How does a small helical protein hold on to a surface made of short strands and loops? This site on a C-type lectin domain-containing protein from Anas mixes greasy side chains with charged ones and exposed backbone, so a binder has to cover the nonpolar parts without stranding polar groups away from water. Every structure and binding effect described here is a computational prediction, not a measurement.

The target sequence: MAVCLSVCLSADGGGCELCPVGWTLHRRKCFWVTSKSSSWRESRENCSHQRAQLLVPEDQGELDFLNRVIQKPTRYFWIGLSQPSVGMAWTWLDGSRLDQSRFNLSTPNASGACGALREDRIISETCGSALAWICQKEAVLL

The starting design, a 75-residue minibinder: PSIRKILIIILYVIRYIKAKKKGKSDEDAKKIYKEAEEFLGISKEQFEKIVKKLAKNFSFEELVEIAYQLLIKLQ

The predicted pose of the binder on its target:
């Protein structure tokens, strides 16, 4: 039952950033890291039921932050990355293509069609595998 | 805005949502508006925008939990 809430004060008099209780605030985003495991599709649906989505990282720094707070080096976590069909580009849930030069990748291969996070690296995995997952949503500025 | 002001805003939003759920008259809602305007210095229009924003992004239970954690932080 850890609770994380930050008050954001900017030089320009910015507002308070709010996340749901139990979510982690970082750079105006809220993250929820599950202990439960599900398939990629079910994980995506679970995030949606919380008015969130699977993680779409802005940069490697965001993955590095999550690695530091999770501290579970043997666990894999679904993120919002998939390959729509064999031979197609890897695509984030926001519709953008994976730019492999912007992230640490463990193995670039087609054996799995869904993306997951292990430590600070993006990996591919079979979409039906039962993994934990990471939801994100925007912090509410009040 | 201070943590105290944010807490008070959320408490008024919680009261407003609770009053609407019980089917209380529009006069009960107007009283909440007027108190919020007088105590916080925000217009009815500003208050309604805040209610909509918070209700869109948080469940009632989540708002209560947030308010509780803000209260703890002030102590």
């Amino acid at each position: 039952m850890a609770v994380c809430l930050s008050v954001c004060l900017s030089a320009d008099g910015g507002g308070c950033e709010l996340c749901p209780v139990g979510w982690t605030l970082h750079r105006r985003k809220c993250f929820w890291v599950t202990s439960k495991s599900s398939s990629w599709r079910e994980s995506r649906e679970n995030c949606s039921h919380q008015r969130a989505q699977l993680l779409v990282p802005e940069d490697q720094g965001e993955l590095d932050f999550l690695n530091r707070v999770i501290q579970k080096p043997t666990r894999y976590f679904w993120i919002g990355l998939s390959q729509p069909s064999v031979g197609m580009a890897w695509t984030w849930l926001d519709g953008s293509r994976l730019d492999q030069s912007r992230f640490n990748l463990s193995t670039p291969n087609a054996s799995g069609a869904c993306g997951a996070l292990r430590e600070d690296r993006i990996i591919s995995e079979t979409c039906g595998s039962a993994l934990a997952w990471i939801c994100q949503k925007e912090a509410v500025l009040l | 805005p201070s943590i105290r002001k944010i807490l008070i805003i959320i408490l008024y939003v919680i009261r407003y949502i609770k009053a609407k759920k019980k089917g209380k008259s529009d006069e009960d809602a107007k009283k909440i508006y007027k108190e919020a305007e007088e105590f916080l210095g925000i217009s009815k229009e500003q208050f309604e925008k805040i209610v909509k924003k918070l209700a869109k992004n948080f469940s009632f239970e989540e708002l209560v939990e947030i308010a509780y954690q803000l209260l703890i932080k002030l102590q």

Each trial makes substitutions in the binder, working from the incumbent, the best design so far.

Problem: Trial 1 makes I10L and L70I. I10 in helix 1 rests on target L142, and L70 in helix 4 on target L5. What does swapping isomers do?

Solution: Predicted affinity is about the same, and the starting design stays. Both new side chains only graze the target, while binder K73 now leans on target L5. These contacts seem to tolerate some loosening.

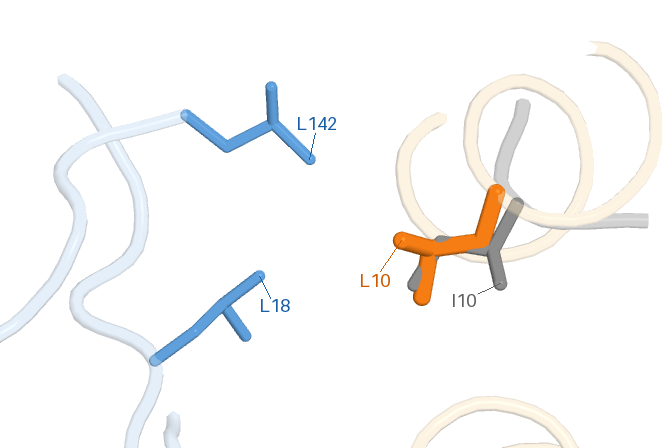
I10L beside target L18 and L142, with the old side chain gray, the new one orange and target residues blue. Here and below, any dashes link polar atoms that lie close in one sampled model; a bond that most other predictions lack is treated as absent in the text.

Problem: Trial 2 combines K53Q, F58Y and L70A. K53 in helix 3 lies against target V140 and hydrogen-bonds to the backbone of L141. F58, in a loop, covers target L18, C19, P20 and V140, and L70 meets target L5. How does the design respond?

Solution: Predicted affinity is much lower, with no reliable placement on the target. A hydroxyl on a ring in greasy surroundings, a lost charge and a shortened leucine could each be responsible.

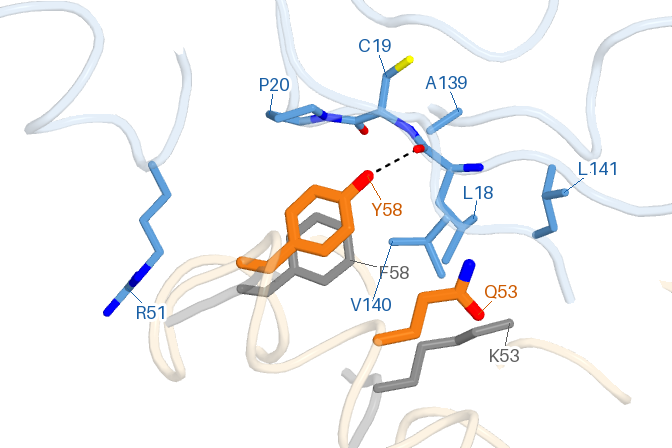
F58Y and K53Q with target L18, C19, P20, R51, V140 and L141.

Problem: Trial 3 tries I9W, A55D and K56Y. I9 brushes target L142, A55 brushes target R51, and K56 makes a backbone hydrogen bond with that arginine. What follows?

Solution: The variant has lower predicted affinity. W9 settles on target L142 as binder I10 leaves it. D55 finds no lasting partner despite the nearby positive charge, and Y56 only skims R51. The lost hydrogen bond may be part of the cost.

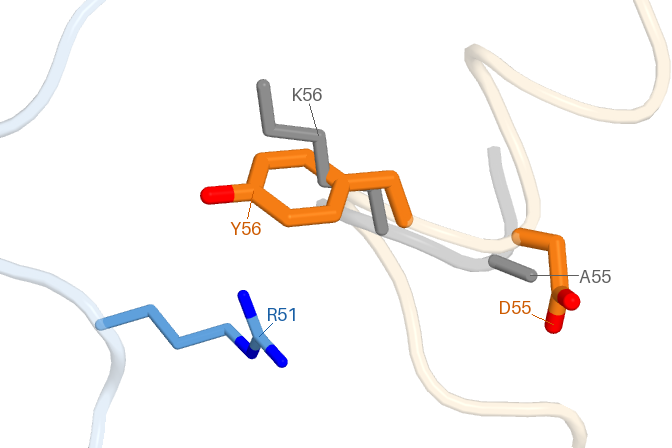
K56Y and A55D near target R51.

Problem: Trial 4 pairs E38R with K73V. E38 in helix 2 has no stable target contact, while K73 in helix 4 hydrogen-bonds to the backbone of target L5. Which way does the prediction move?

Solution: Predicted affinity is higher, and both substitutions enter the new incumbent. Neither new residue holds the target, and binder P1, I10 and Q69 lose packing contacts, so the interface does not explain the gain.

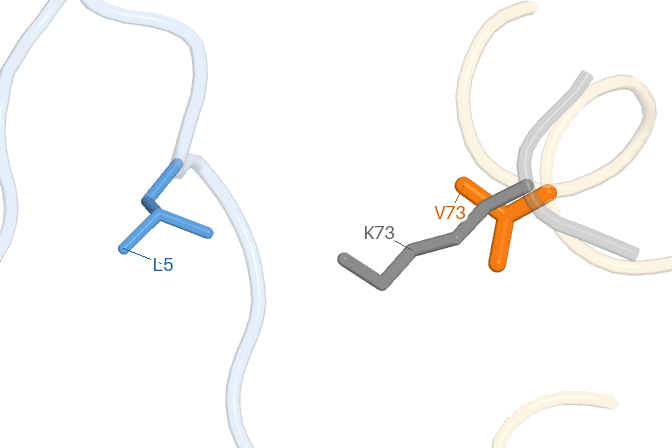
K73V beside target L5.

Problem: Trial 5 makes P1S, L63I and L70K. P1 grazes target G14, G15 and L142, L63 has no regular partner on the target, and L70 now sits on target V7. What is the effect?

Solution: Predicted affinity falls sharply. S1 and I63 make no lasting contact, and K70 hydrogen-bonds to target S6. That bond may be poor payment for putting a charge where leucine covered a nonpolar surface.

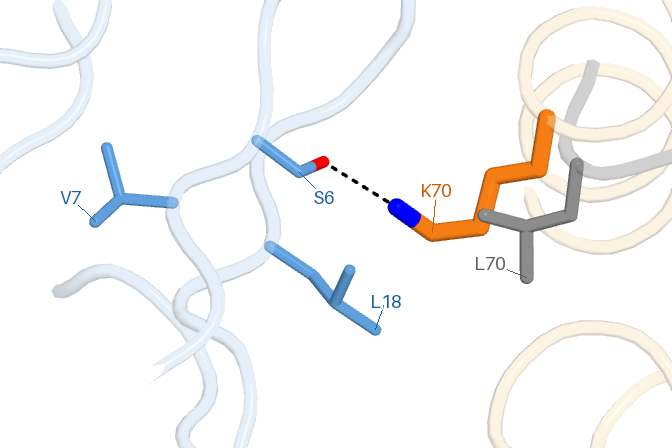
L70K with target S6, V7 and L18.

Problem: Trial 6 introduces L54F, L63T and L71F. L54 in helix 3 rests on target L142, while L63 and L71 in helix 4 do not engage the target. How does this trio fare?

Solution: With higher predicted affinity, it becomes the incumbent. F54 lies across target L18 and V140, while T63 and F71 stay out of contact. Target K137 joins the interface through a salt bridge with binder E62, a backbone hydrogen bond with N57 and packing with F58. Binder I6 lets go of target L142, and N57 of V140. The broad ring plausibly fills this greasy patch better, though the gain belongs to the whole set.

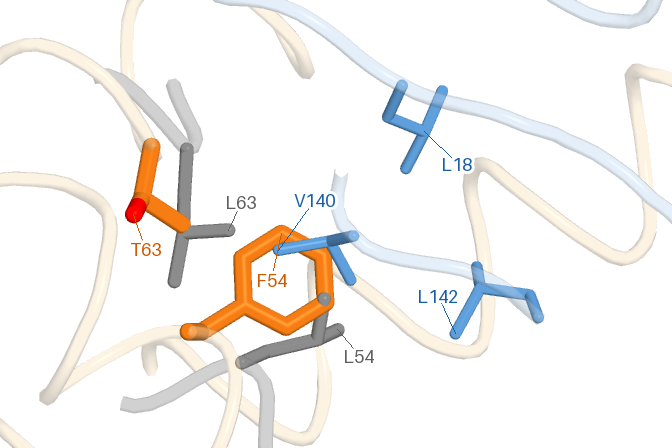
L54F and L63T with target L18, V140 and L142.

Problem: Trial 7 makes S2A and F54L. S2 has no settled target contact, and F54 spans target L18 and V140. What happens with leucine back in place?

Solution: Predicted affinity is lower. L54 keeps target V140 but misses L18, and renewed packing by binder I6, I10 and N57 does not compensate. Since A2 also stays out of contact, the missing ring is the likelier cause.

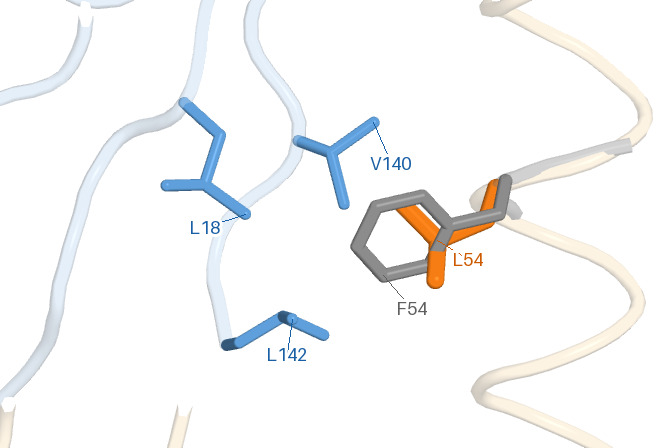
F54L with target L18, V140 and L142.

Problem: Trial 8 combines K5R, I6T and A55T. In helix 1, K5 does not engage the target and I6 lies on target C16 and L18. A55 now has a backbone hydrogen bond with target R51. Do these side chains matter?

Solution: Predicted affinity hardly moves, so the incumbent stands. R5 stays unengaged, T6 keeps the old partners and adds target L142, and T55 retains the bond. Threonine is branched like isoleucine, which may let it cover similar ground.

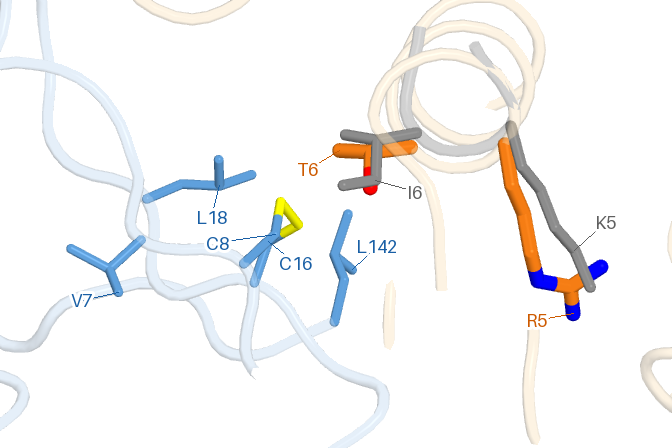
I6T and K5R with target V7, C8, C16, L18 and L142.

Problem: Trial 9 makes S59Y, E62Y and L70Y. S59 skims target R51, E62 rests on target P20 and pairs with K137, and L70 meets target L5. What do the tyrosines do?

Solution: They give far lower predicted affinity and no dependable binding arrangement. Tyrosine cannot reproduce the salt bridge, and the added bulk may crowd the interface.

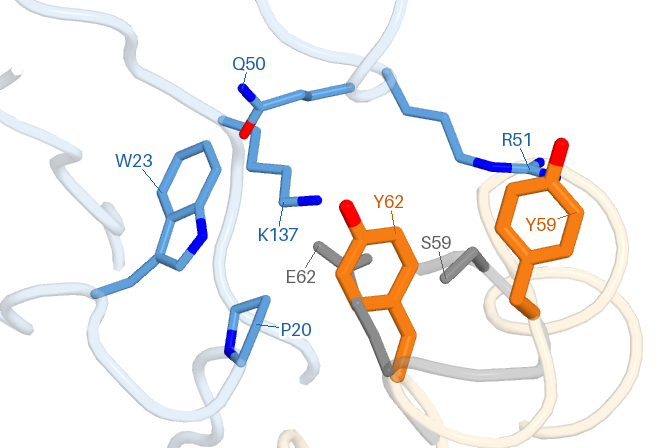
E62Y and S59Y, overlaid on the earlier design's pose, with target P20, W23, Q50, R51 and K137.

Problem: Trial 10 tries K56R, F58R and E62G. K56 grazes target R51, F58 covers target L18, C19, P20, K137 and V140, and E62 contacts target P20 and K137. What is the result?

Solution: Predicted affinity drops steeply, and the binder's position becomes uncertain. Arginine brings charge to a largely nonpolar patch, while glycine removes the acid and may weaken helix 4. Either could be enough.

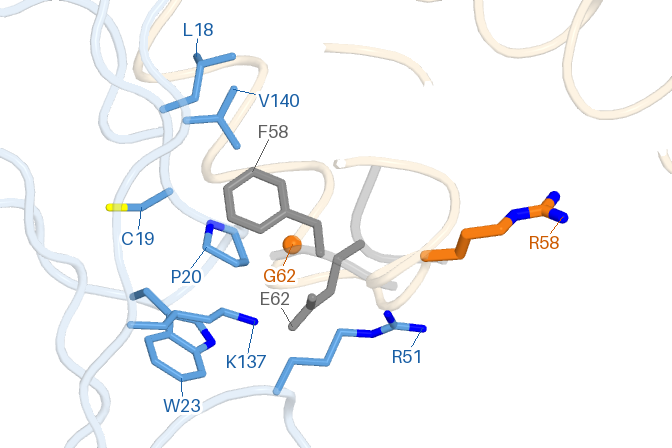
F58R and E62G, overlaid on the earlier design's pose, with target L18, C19, P20, R51, K137 and V140.

Problem: Trial 11 makes I50L, A55D and E62L. I50 in helix 3 touches target L142, A55 bonds through backbone with target R51, and E62 meets target P20 and K137. How do these substitutions play out?

Solution: Again predicted affinity is much lower, with no trustworthy complex. Leucine might still cover the proline but cannot pair with the lysine. A55D also featured in the setback of trial 3, so the cause may be shared.

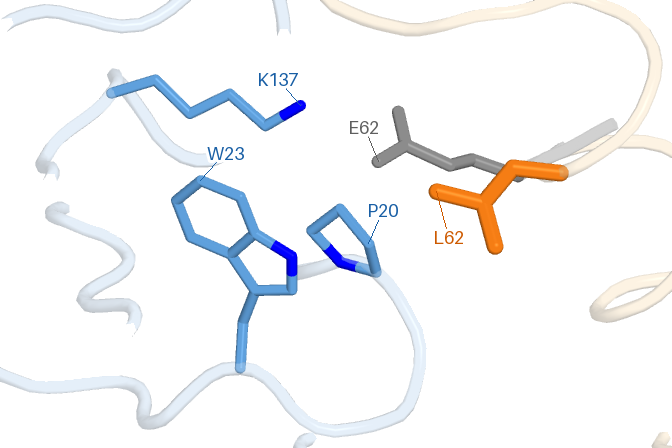
E62L, overlaid on the earlier design's pose, with target P20, W23 and K137.

Problem: Trial 12 pairs K53W with F54I. K53 lies along target V140 and bonds to the L141 backbone, and F54 covers target L18 and V140. What comes of reshaping these neighbors?

Solution: The pair has much lower predicted affinity and no convincing docked structure. Tryptophan probably cannot mimic lysine's flexible reach, and isoleucine offers less surface than the ring it replaces.

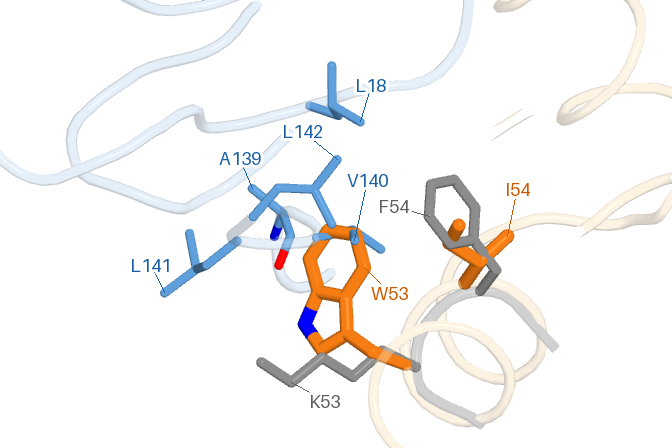
K53W and F54I, overlaid on the earlier design's pose, with target L18, V140, L141 and L142.

Problem: Trial 13 combines P1S, A55T and N57Q. P1 brushes target G15, C16 and L142. A55 and N57 make backbone hydrogen bonds with target R51 and K137, respectively. What changes?

Solution: Predicted affinity is essentially unchanged, and the incumbent stays. S1 loses touch, both bonds survive, and Q57 adds packing on target V140. Bonds involving backbone can evidently accommodate modest side-chain changes here.

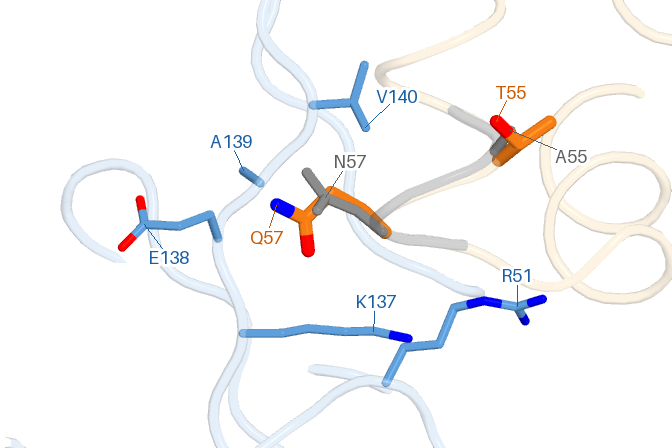
N57Q and A55T with target R51, K137, E138, A139 and V140.

Problem: Trial 14 makes I10V and E62K. I10 only grazes target L18, while E62 sits on target P20 and pairs with K137. Where does predicted affinity go?

Solution: It ends up far lower, and no reliable pose emerges. Trimming a marginal contact seems the smaller change, so the likelier cause is a lysine facing target K137, turning attraction into repulsion.

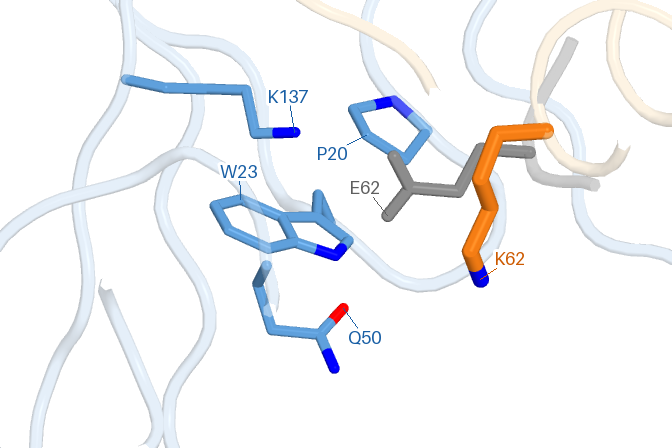
E62K with target P20, W23, Q50 and K137.

Problem: Trial 15 pairs I6T with Y68E. I6 lies on target C16 and L18, and Y68 in helix 4 has no lasting target contact. What does the added polarity do?

Solution: Predicted affinity stays level, leaving the incumbent in place. T6 keeps both partners and E68 stays unengaged, while contacts elsewhere shuffle a little. As in trial 8, threonine appears adequate at position 6.

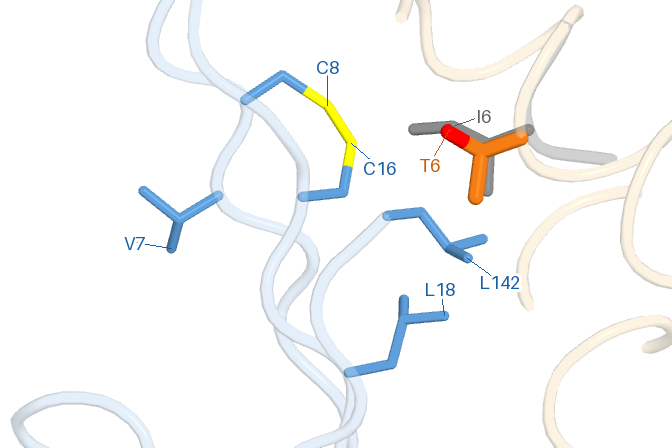
I6T with target V7, C8, C16, L18 and L142.

Problem: Trial 16 makes P1S, K30E and F39K. P1 lightly touches target G15, C16 and L142, while K30 and F39 in helix 2 make no stable contact. Does the design notice?

Solution: There is no appreciable change in predicted affinity, and the incumbent holds. None of the new residues engages the target, which probably explains why even a charge reversal is tolerated.

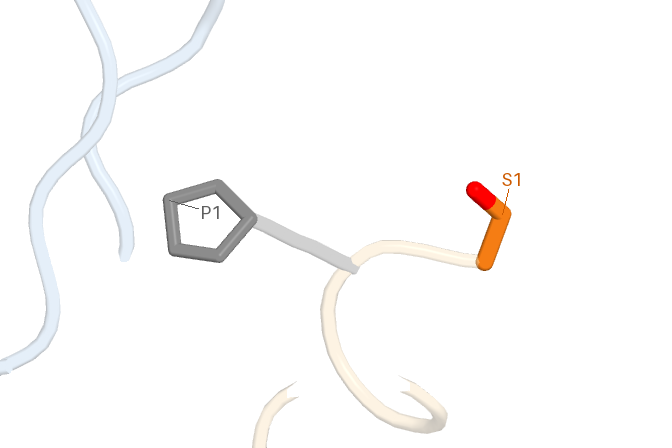
P1S, with the old binder overlaid on the new pose and no target residue close enough to draw.

Problem: Trial 17 tries A55V, E62L and Q69L. A55 bonds through backbone with target R51, E62 contacts target P20 and K137, and Q69 in helix 4 rests on target L5 and V21. How does a greasier face fare?

Solution: Predicted affinity is far lower, and the binder cannot be placed with confidence. Leucine looks compatible with the neighbors of position 69, so the lost salt bridge is the leading suspect, though it is not isolated.

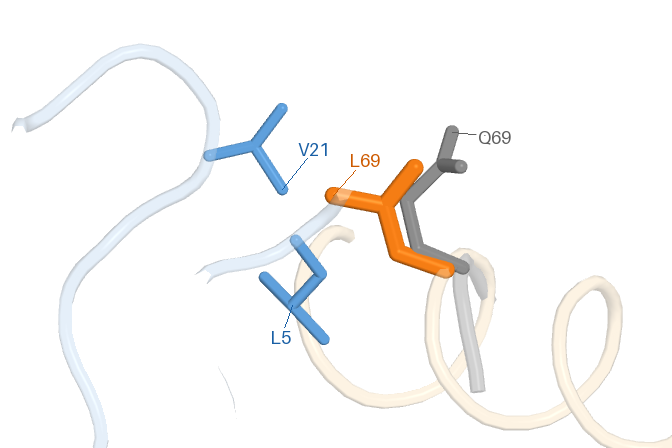
Q69L, overlaid on the earlier design's pose, with target L5 and V21.

The best design is the one from trial 6, carrying E38R, L54F, L63T, L71F and K73V. It has higher predicted affinity than the start and a confidently modelled interface.

Its sequence: PSIRKILIIILYVIRYIKAKKKGKSDEDAKKIYKEAERFLGISKEQFEKIVKKFAKNFSFEETVEIAYQLFIVLQ

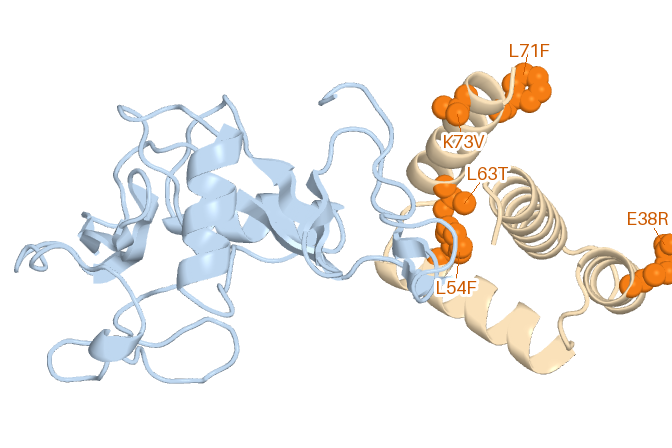
The final complex, with the target pale blue, the binder pale orange and side chains that differ from the start as orange spheres.

For this target, the predictions favor a nonpolar center with well-placed charges beside it. Binder F54 and F58 together cover target L18, C19, P20 and V140. Binder E62 rests on target P20 and pairs with K137, while binder K53 runs along target V140 to the L141 backbone. Position 70 appears to suit leucine or isoleucine against target L5. Around these, binder I9 and I50 meet target L142, and E65, I66 and Q69 line target P20 and V21. There is room for threonine at binder positions 6 and 55 and glutamine at 57.

The predictions argue against removing the acid at 62, shrinking the ring at 54, making 58 more polar, replacing K53, putting aspartate at 55, or using a tiny, charged or aromatic residue at 70. Each of these was tried alongside other substitutions, so all are inferences. The most consistent concerns E62, since every variant that lacks it has much lower predicted affinity.